# Reshaping a nanobody against a YCII-related protein

Our target was a YCII-related domain-containing protein from Exiguobacterium. The site spanned helices, strands and loops, mixing hydrophobic side chains with acidic ones.

The target sequence: MYFLFIGYYDAEKMNQSSQEELDAVMERCNPPLEQFFKQTRVLQEWHPGADTKQARLSGGQIERQDGPDTRKAEQIGSLILFEADDLEQAVDLALLHPTTQLAEAEQYGWRMEVRPLLDVKDA

The starting nanobody: QLQLVESGGGLVQAGGSLRLSCTASGSYYTMGWFRQGPGKEREFVASISAYTGITYYVDSVKGRFTISRDNAKNTLYLQMNSLKSEDTAVYYCAARRYFSGNGWPHWGKGTRVTVSS

Predicted starting complex, target first:
């Protein structure tokens, strides 16, 4: 079965650190990243940018908004398409990822969720 | 601080080949190449994941350019074949860190490629 890993972060919390500090955190991510990719069959990965535009239908009219959802502090940082036998295995594999392995994850508001792909179609 | 140093640029005749190199001073998640031609905006060329080896290419270089890496040397390569005048640009190495959220935060100073007819 195919699953989507969605990694989140808090942009305000991450912007409080210098690039030097963030680079050091990424060095500590290397061991759990190696374990995750060694054990997980990854088919694709994406890193969406933070520049976003939104739209919704409200009162029969299209409302547009630049930027992320202001009702949520979180930003999507990582999307990983991977294979697992079931959702329990998919979560067990995802827990190898640095998102839940490093103390800095709490500092930066890192979290993840795993969703099964219900239907996959060619565009 | 991650440092990226490009090399291998130069003058080459149309139809020729060149290989660019980029050496990184530390770890990275994704590395890639961008280019900026005269009077143009910087554009994505190719990228490769350090962990999966998955590659991406802009359509205009598919089949002509090949991105690769040498993990022992922490070095990224761009093999450019069948070069055209429109490939003339400054080529930049770039790297992503995990959860940056804002594109590509690490850049080299660039290496110039000139393709003559």
């Amino acid at each position: 079965m195919y699953f989507l890993f969605i990694g989140y972060y808090d942009a305000e919390k991450m912007n409080q650190s210098s690039q030097e500090e963030l680079d050091a955190v990424m060095e500590r991510c290397n061991p759990p990243l190696e374990q995750f990719f060694k054990q997980t069959r990854v088919l694709q990965e994406w890193h969406p940018g933070a520049d976003t535009k939104q739209a919704r239908l409200s009162g029969g009219q299209i409302e547009r908004q630049d930027g992320p959802d202001t009702r949520k502090a979180e930003q999507i940082g990582s999307l990983i398409l991977f294979e697992a036998d079931d959702l329990e295995q998919a979560v067990d594999l995802a827990l190898l990822h640095p998102t839940t392995q490093l103390a800095e994850a709490e500092q930066y508001g890192w979290r993840m969720e795993v969703r099964p792909l219900l239907d996959v179609k060619d565009a | 601080q991650l440092q990226l140093v490009e090399s291998g640029g130069g003058l080459v005749q149309a139809g020729g080949s060149l290989r660019l190199s980029c050496t990184a001073s530390g770890s990275y998640y994704t590395m890639g190449w961008f280019r900026q031609g005269p009077g143009k905006e910087r554009e994505f060329v190719a990228s490769i994941s350090a962990y999966t080896g998955i590659t991406y290419y802009v359509d205009s270089v598919k089949g002509r350019f090949t991105i690769s890496r040498d993990n022992a040397k922490n070095t990224l390569y761009l093999q450019m074949n069948s070069l055209k005048s429109e490939d003339t640009a400054v080529y930049y190495c770039a790297a992503r860190r995990y959860f940056s959220g804002n594109g590509w935060p690490h850049w080299g100073k660039g290496t110039r490629v000139t393709v003559s007819s």

Numbering ran sequentially along each chain, not by an antibody scheme. Every structure and outcome here came from computer prediction, with nothing measured at the bench. Each round began from the best design so far, and only predicted gains were carried forward.

## Round 1: R97->Y

We began with binder R97, which lay against target M26 and formed a salt bridge with D23. Replacing it with tyrosine gave a predicted gain, and we kept it. The ring touched both residues and reached target E27, so broader packing along the helix probably outweighed the lost charge pair.

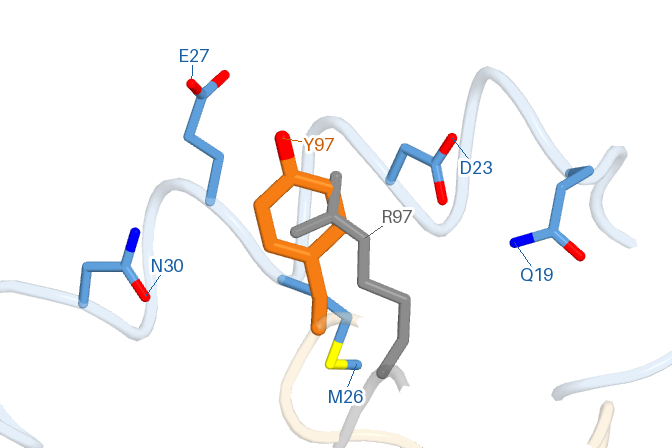
R97->Y beside target D23, M26 and E27, with the old side chain gray, the new one orange and target residues blue. Here and below, any dashes link polar atoms that lie close in one sampled model; a bond that most other predictions lack is treated as absent in the text.

## Round 2: Y51->R, P105->L, H106->N

Binder Y51 rested on target L33, E34 and F37, while P105 touched target Q19 and H106 hydrogen-bonded to D23. Changing all three brought a large predicted loss. The nanobody could not be placed reliably, leaving no contacts to explain why.

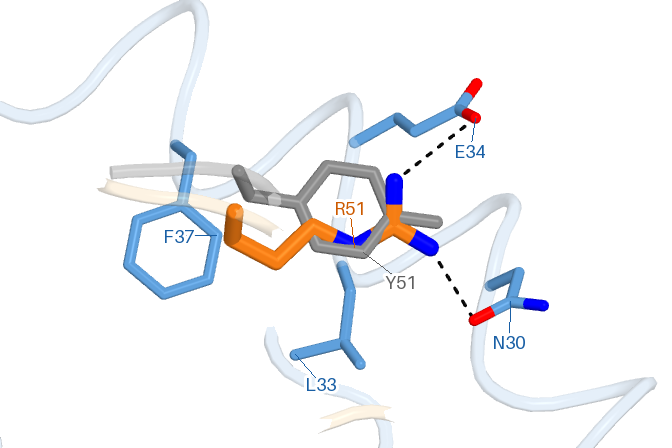
Y51->R near target L33, E34 and F37.

## Round 3: Y29->N, Y51->M, I54->M, H106->R

Binder Y29 and Y51 shared target L33 and F37, with Y29 also bonding to E45. I54 touched target Q44, and H106 bonded to D23. The outcome was a predicted loss. N29 bonded to target N30 but gave up the tyrosine's contacts, which the methionines' packing and R106's salt bridge to D23 apparently could not offset.

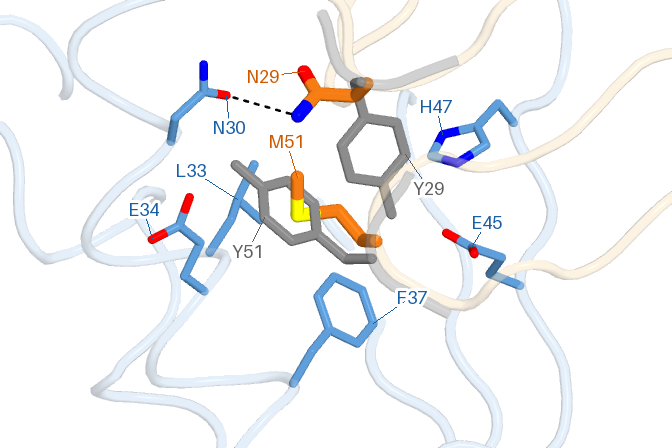
Y51->M and Y29->N near target N30, L33, F37 and E45.

## Round 4: Y56->E

Binder Y56 hydrogen-bonded to the backbone of target E45. Glutamate in its place produced a predicted loss. It found no lasting contact, and its negative charge may have been unwelcome so near E45.

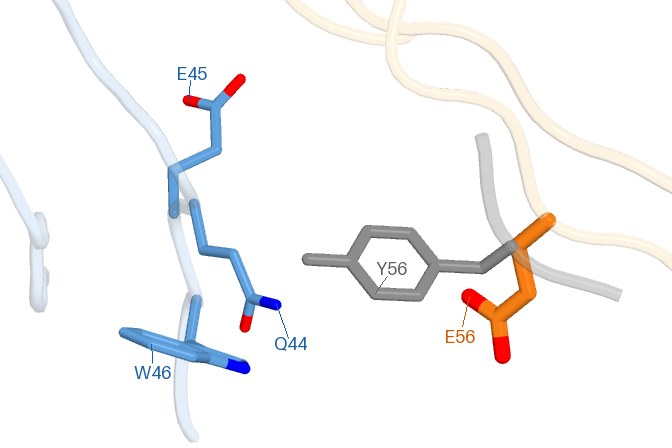
Y56->E beside target Q44, E45 and W46.

## Round 5: S49->D, Y97->L, Y98->N, F99->H

Binder S49 bonded to target E45, while the aromatic run from 97 to 99 touched target residues including M14, M26, L33 and H97. These replacements led to a large predicted loss. No dependable pose emerged. Stripping hydrophobic surface from the loop was a plausible cause, as was placing another acid beside E45.

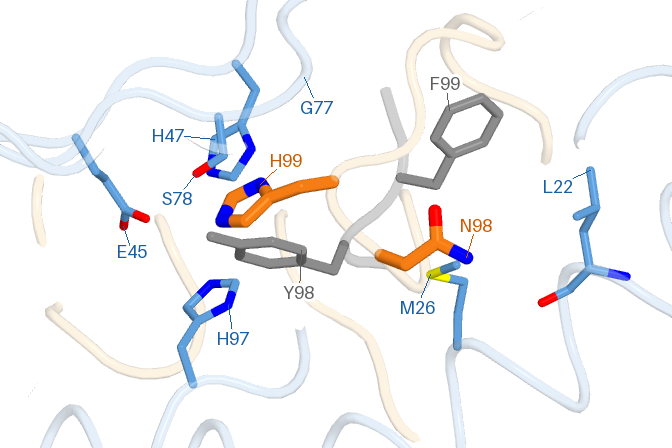
Y98->N and F99->H laid onto the earlier pose, near target M26, S78 and H97.

## Round 6: Y98->W

Binder Y98 sat against target L33 and H47 and hydrogen-bonded to S78 and H97. Tryptophan delivered a predicted gain and stayed. Those bonds disappeared, but the larger ring reached target C29, T99 and W110, probably filling the pocket better. Its backbone also bonded to H47, and binder S100 gained bonds to target G77.

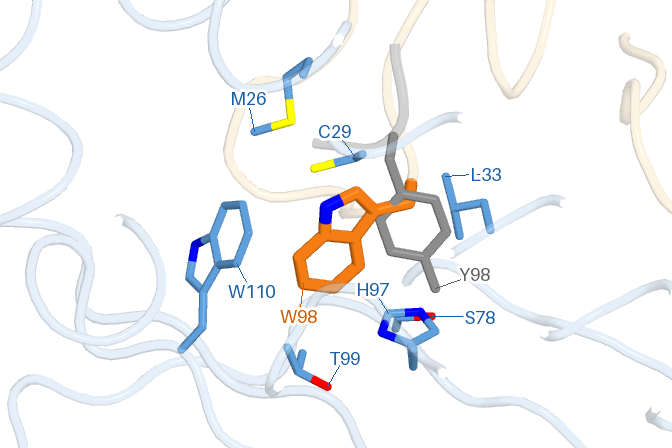
Y98->W among target C29, H97, T99 and W110.

## Round 7: S100->I

Binder S100 touched target H47 and hydrogen-bonded to the backbone of P48 and G77. With isoleucine, we saw a predicted loss. It leaned on target Y9 and G77 without those bonds, suggesting that a small polar residue suited this stretch of backbone better.

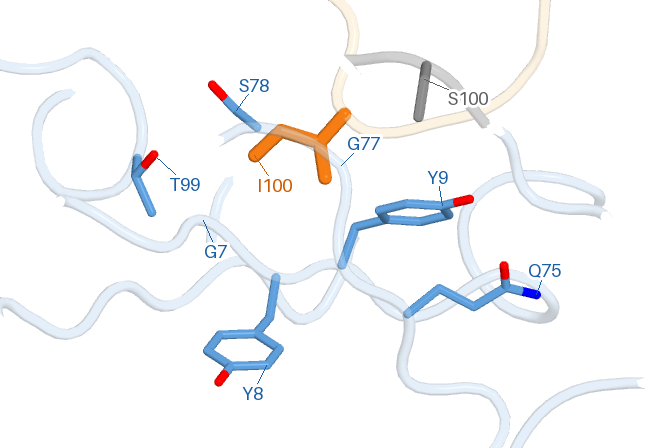
S100->I near target Y9 and G77, with the old binder laid onto the new pose.

## Round 8: F99->W

Binder F99 nestled among target Y9, M14, M26 and G77. Enlarging it to tryptophan left the prediction essentially unchanged, so phenylalanine remained. W99 left G77 and reached target L22, V25 and W110. There seemed to be room for bulk, but no reward for it.

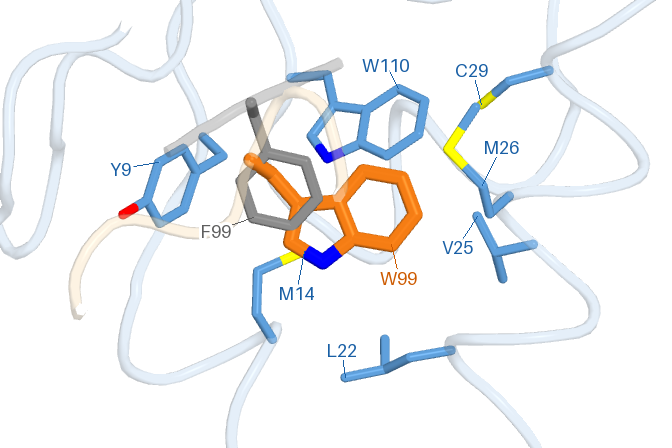
F99->W among target Y9, M14, L22, V25 and W110.

## Round 9: S49->N, Y97->F, S100->G, P105->S

Binder S49, Y97 and S100 made side-chain hydrogen bonds to target E45, D23 and the P48 and G77 backbone, respectively, while P105 grazed Q19. Together, the replacements gave a predicted loss. N49 still bonded to E45, but F97 and G100 lacked their predecessors' bonding hydroxyls, which may have contributed.

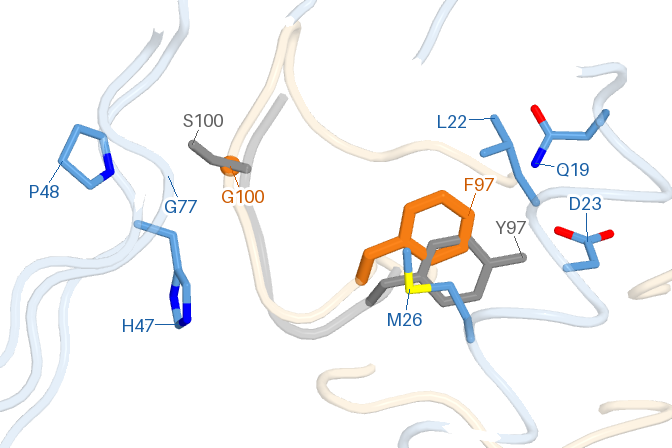
Y97->F and S100->G near target D23, M26, P48 and G77.

## Round 10: Y56->G

Here glycine removed the side chain of binder Y56, which had bonded to the backbone of target E45. The prediction hardly moved, and tyrosine stayed. G56 made no stable contact, so the bond looked dispensable, and glutamate's earlier cost more likely came from its charge.

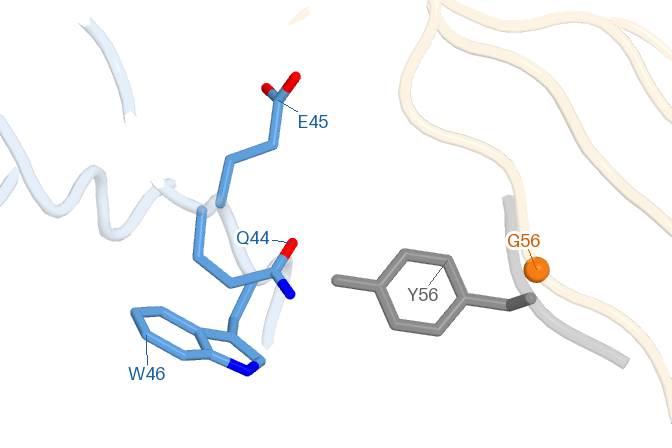
Y56->G beside target Q44, E45 and W46.

## Round 11: S27->T, T52->S, F99->L

Binder S27 brushed target N30, T52 touched F37 and V42 while bonding to E45, and F99 lay against M14, M26 and their neighbors. This trio earned a predicted gain and was carried forward. T27's backbone bonded to N30, S52 retained the E45 bond, and L99 added target W110. Any of the three could have improved the fit.

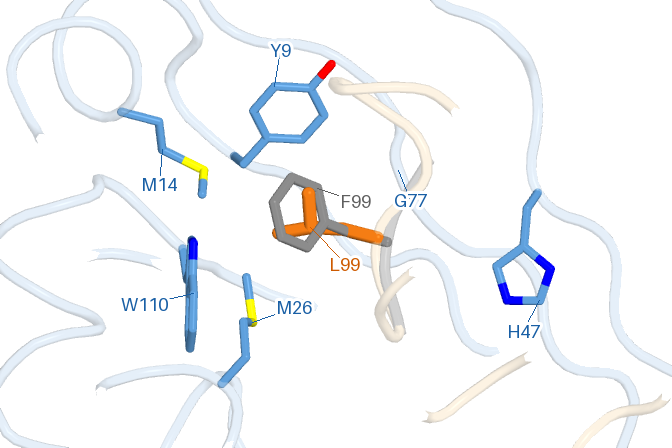
F99->L among target Y9, M14, M26 and W110.

## Round 12: T27->D, Y51->L, R96->Y

Binder T27 and Y51 bonded to target N30, Y51 also covered L33, E34 and F37, and R96 bonded to target H47. A large predicted loss followed. The new residues preserved most of those contacts, though Y51's bond vanished, as did one each from binder Y97 and S100. The contacts did not clearly explain so steep a fall.

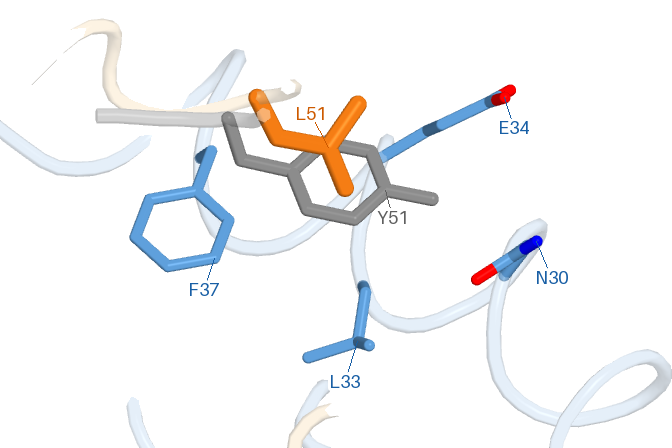
Y51->L beside target N30, L33, E34 and F37.

## Round 13: R96->Y

Now tyrosine alone replaced binder R96, which had rested against target H47 and bonded to it. That was enough for a large predicted loss. Y96 held no steady contact, and binder T27, Y56 and Y97 lost hydrogen bonds. The bulky ring may have unsettled the wider interface, which could also account for the previous round.

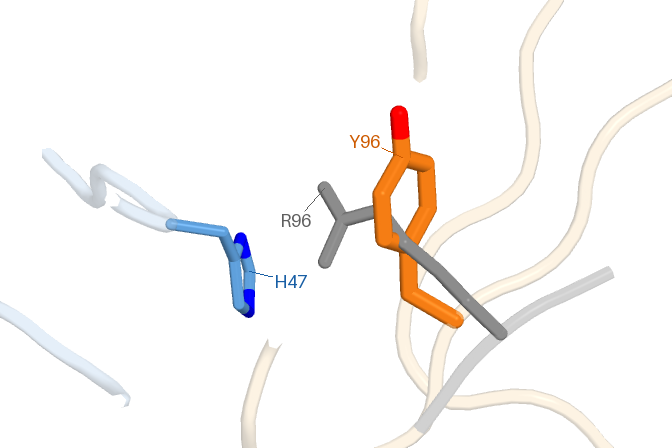
R96->Y beside target H47.

## Round 14: T27->N, Y51->D, L99->W

Binder T27 bonded to target N30, Y51 covered the patch around L33, and L99 occupied the hollow by M14. The prediction showed a large loss. N27 kept its backbone bond and W99 packed as it had when tolerated earlier, but D51 touched only target F37. Suspicion therefore fell on aspartate, a charge beside hydrophobic residues and acidic E34.

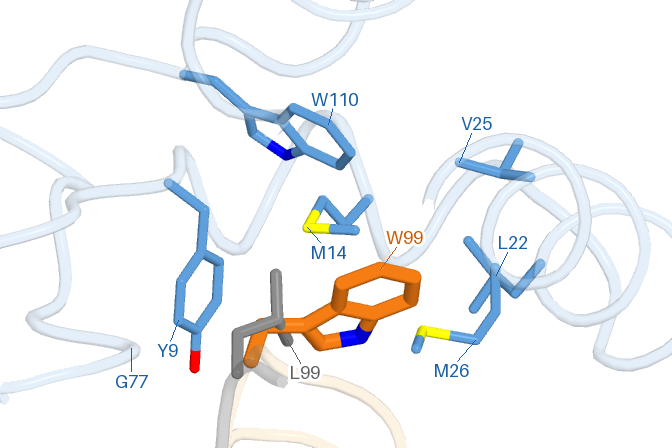
L99->W among target Y9, M14, L22, M26 and W110.

## Round 15: Y29->F, S100->Y, H106->E

Binder Y29 bonded to target E45, S100 to the P48 and G77 backbone, and H106 to D23. Replacing them caused a large predicted loss. All those bonds went, and the pose shifted, with Y100 lodged near target Y9 and W110. Its bulk may have displaced the loop, while D23 may have repelled E106.

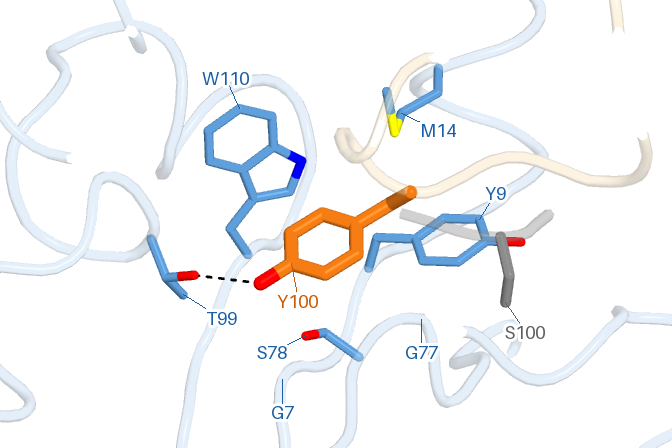
S100->Y near target Y9, G77 and W110, with the old binder laid onto the new pose.

## Round 16: Y29->F, Y51->L, Y56->F, H106->L

These binder side chains all made hydrogen bonds: Y29 to target E45, Y51 to N30, Y56 to Q44 and E45, and H106 to D23. Their nonpolar replacements came out as a large predicted loss. F29 and L51 packed as before, but F56 and L106 only skimmed the target. Shedding these polar contacts together was probably too costly.

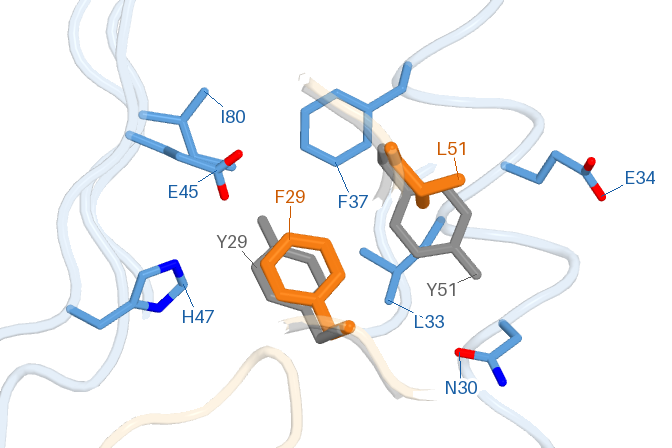
Y29->F and Y51->L near target N30, L33, F37 and E45.

## Round 17: S52->K

Binder S52 touched target F37 and hydrogen-bonded to E45. Lysine there meant a predicted loss. It lay along target F37 and V42 without forming a salt bridge to E45, so a short hydroxyl-bearing side chain seemed better placed to reach that acid.

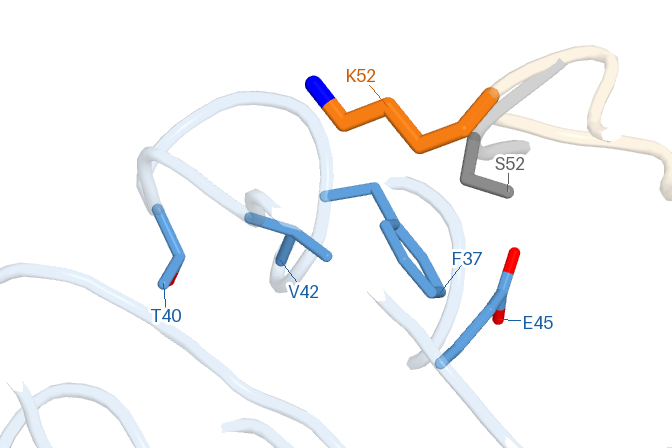
S52->K near target F37, V42 and E45.

## Round 18: Y51->F, R96->H, Y97->W, N102->L

Binder Y51, R96 and Y97 bonded to target N30, H47 and D23, respectively, while N102 scarcely reached Q19 and L22. The combination yielded a predicted gain, and all four were kept. F51 and H96 lost their bonds but maintained packing. W97 held the D23 bond and added target E27, and L102 settled against M14 and L22. Added hydrophobic coverage probably helped, though no replacement could be credited alone.

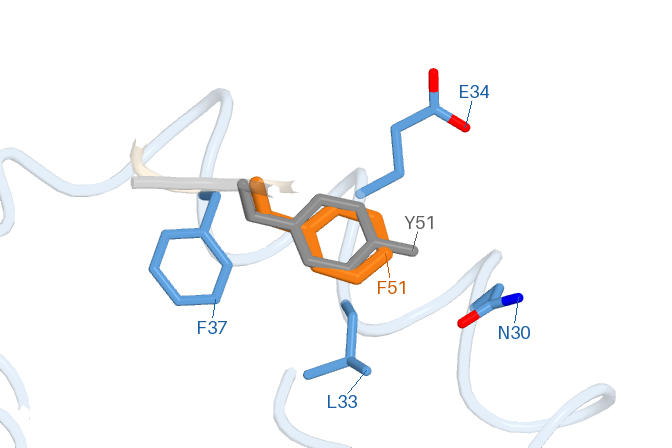
Y51->F beside target N30, L33, E34 and F37.

## Round 19: Y56->F

Binder Y56 bonded to target Q44 and the E45 backbone. Removing its hydroxyl made no appreciable predicted difference, and tyrosine was retained. F56 had no persistent contact, again suggesting that these bonds contributed little.

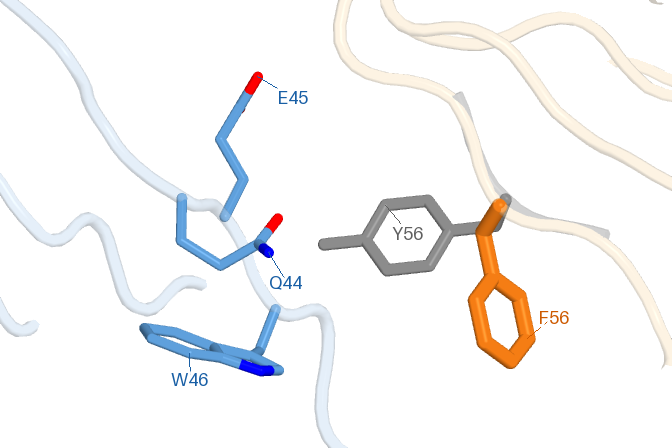
Y56->F beside target Q44, E45 and W46.

## The resulting design

The overall best came from round 18, a large predicted gain over the start, with a confidently modelled interface. It carried S27->T, Y51->F, T52->S, R96->H, R97->W, Y98->W, F99->L and N102->L.

Its sequence: QLQLVESGGGLVQAGGSLRLSCTASGTYYTMGWFRQGPGKEREFVASISAFSGITYYVDSVKGRFTISRDNAKNTLYLQMNSLKSEDTAVYYCAAHWWLSGLGWPHWGKGTRVTVSS

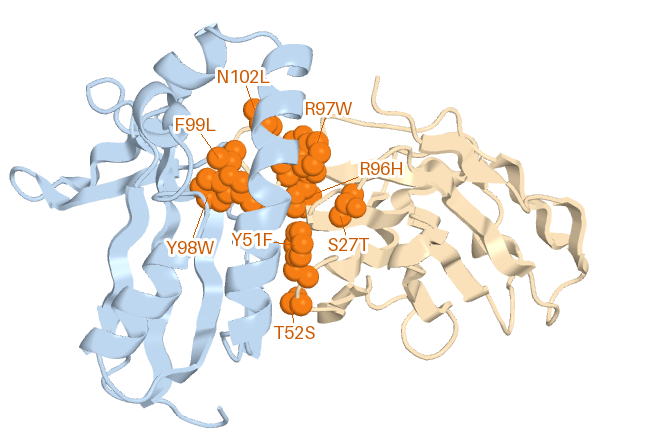
The final complex, with the target pale blue, the binder pale orange and side chains that differ from the start as orange spheres.

So what did this target want? The predictions favored aromatics at binder 97 and 98, each supported by a single replacement: a ring along the target helix at D23 and M26, and tryptophan in the pocket by C29 and W110. Binder 99 accepted hydrophobic residues of several sizes, whereas 100 did best as serine, bonded to the target's backbone.

On the less direct evidence of combined replacements, they also favored rings at binder 29 and 51 over target L33 and F37, and leucine at binder 102. Hydroxyls at binder 29, 49 and 52 met target E45, and binder H106 met D23.

The predictions argued against tyrosine at binder 96, bulk at 100, lysine at 52, an acid at 56 or probably 51, and stripping the hydrogen bonds from 29, 51, 56 and 106 all at once.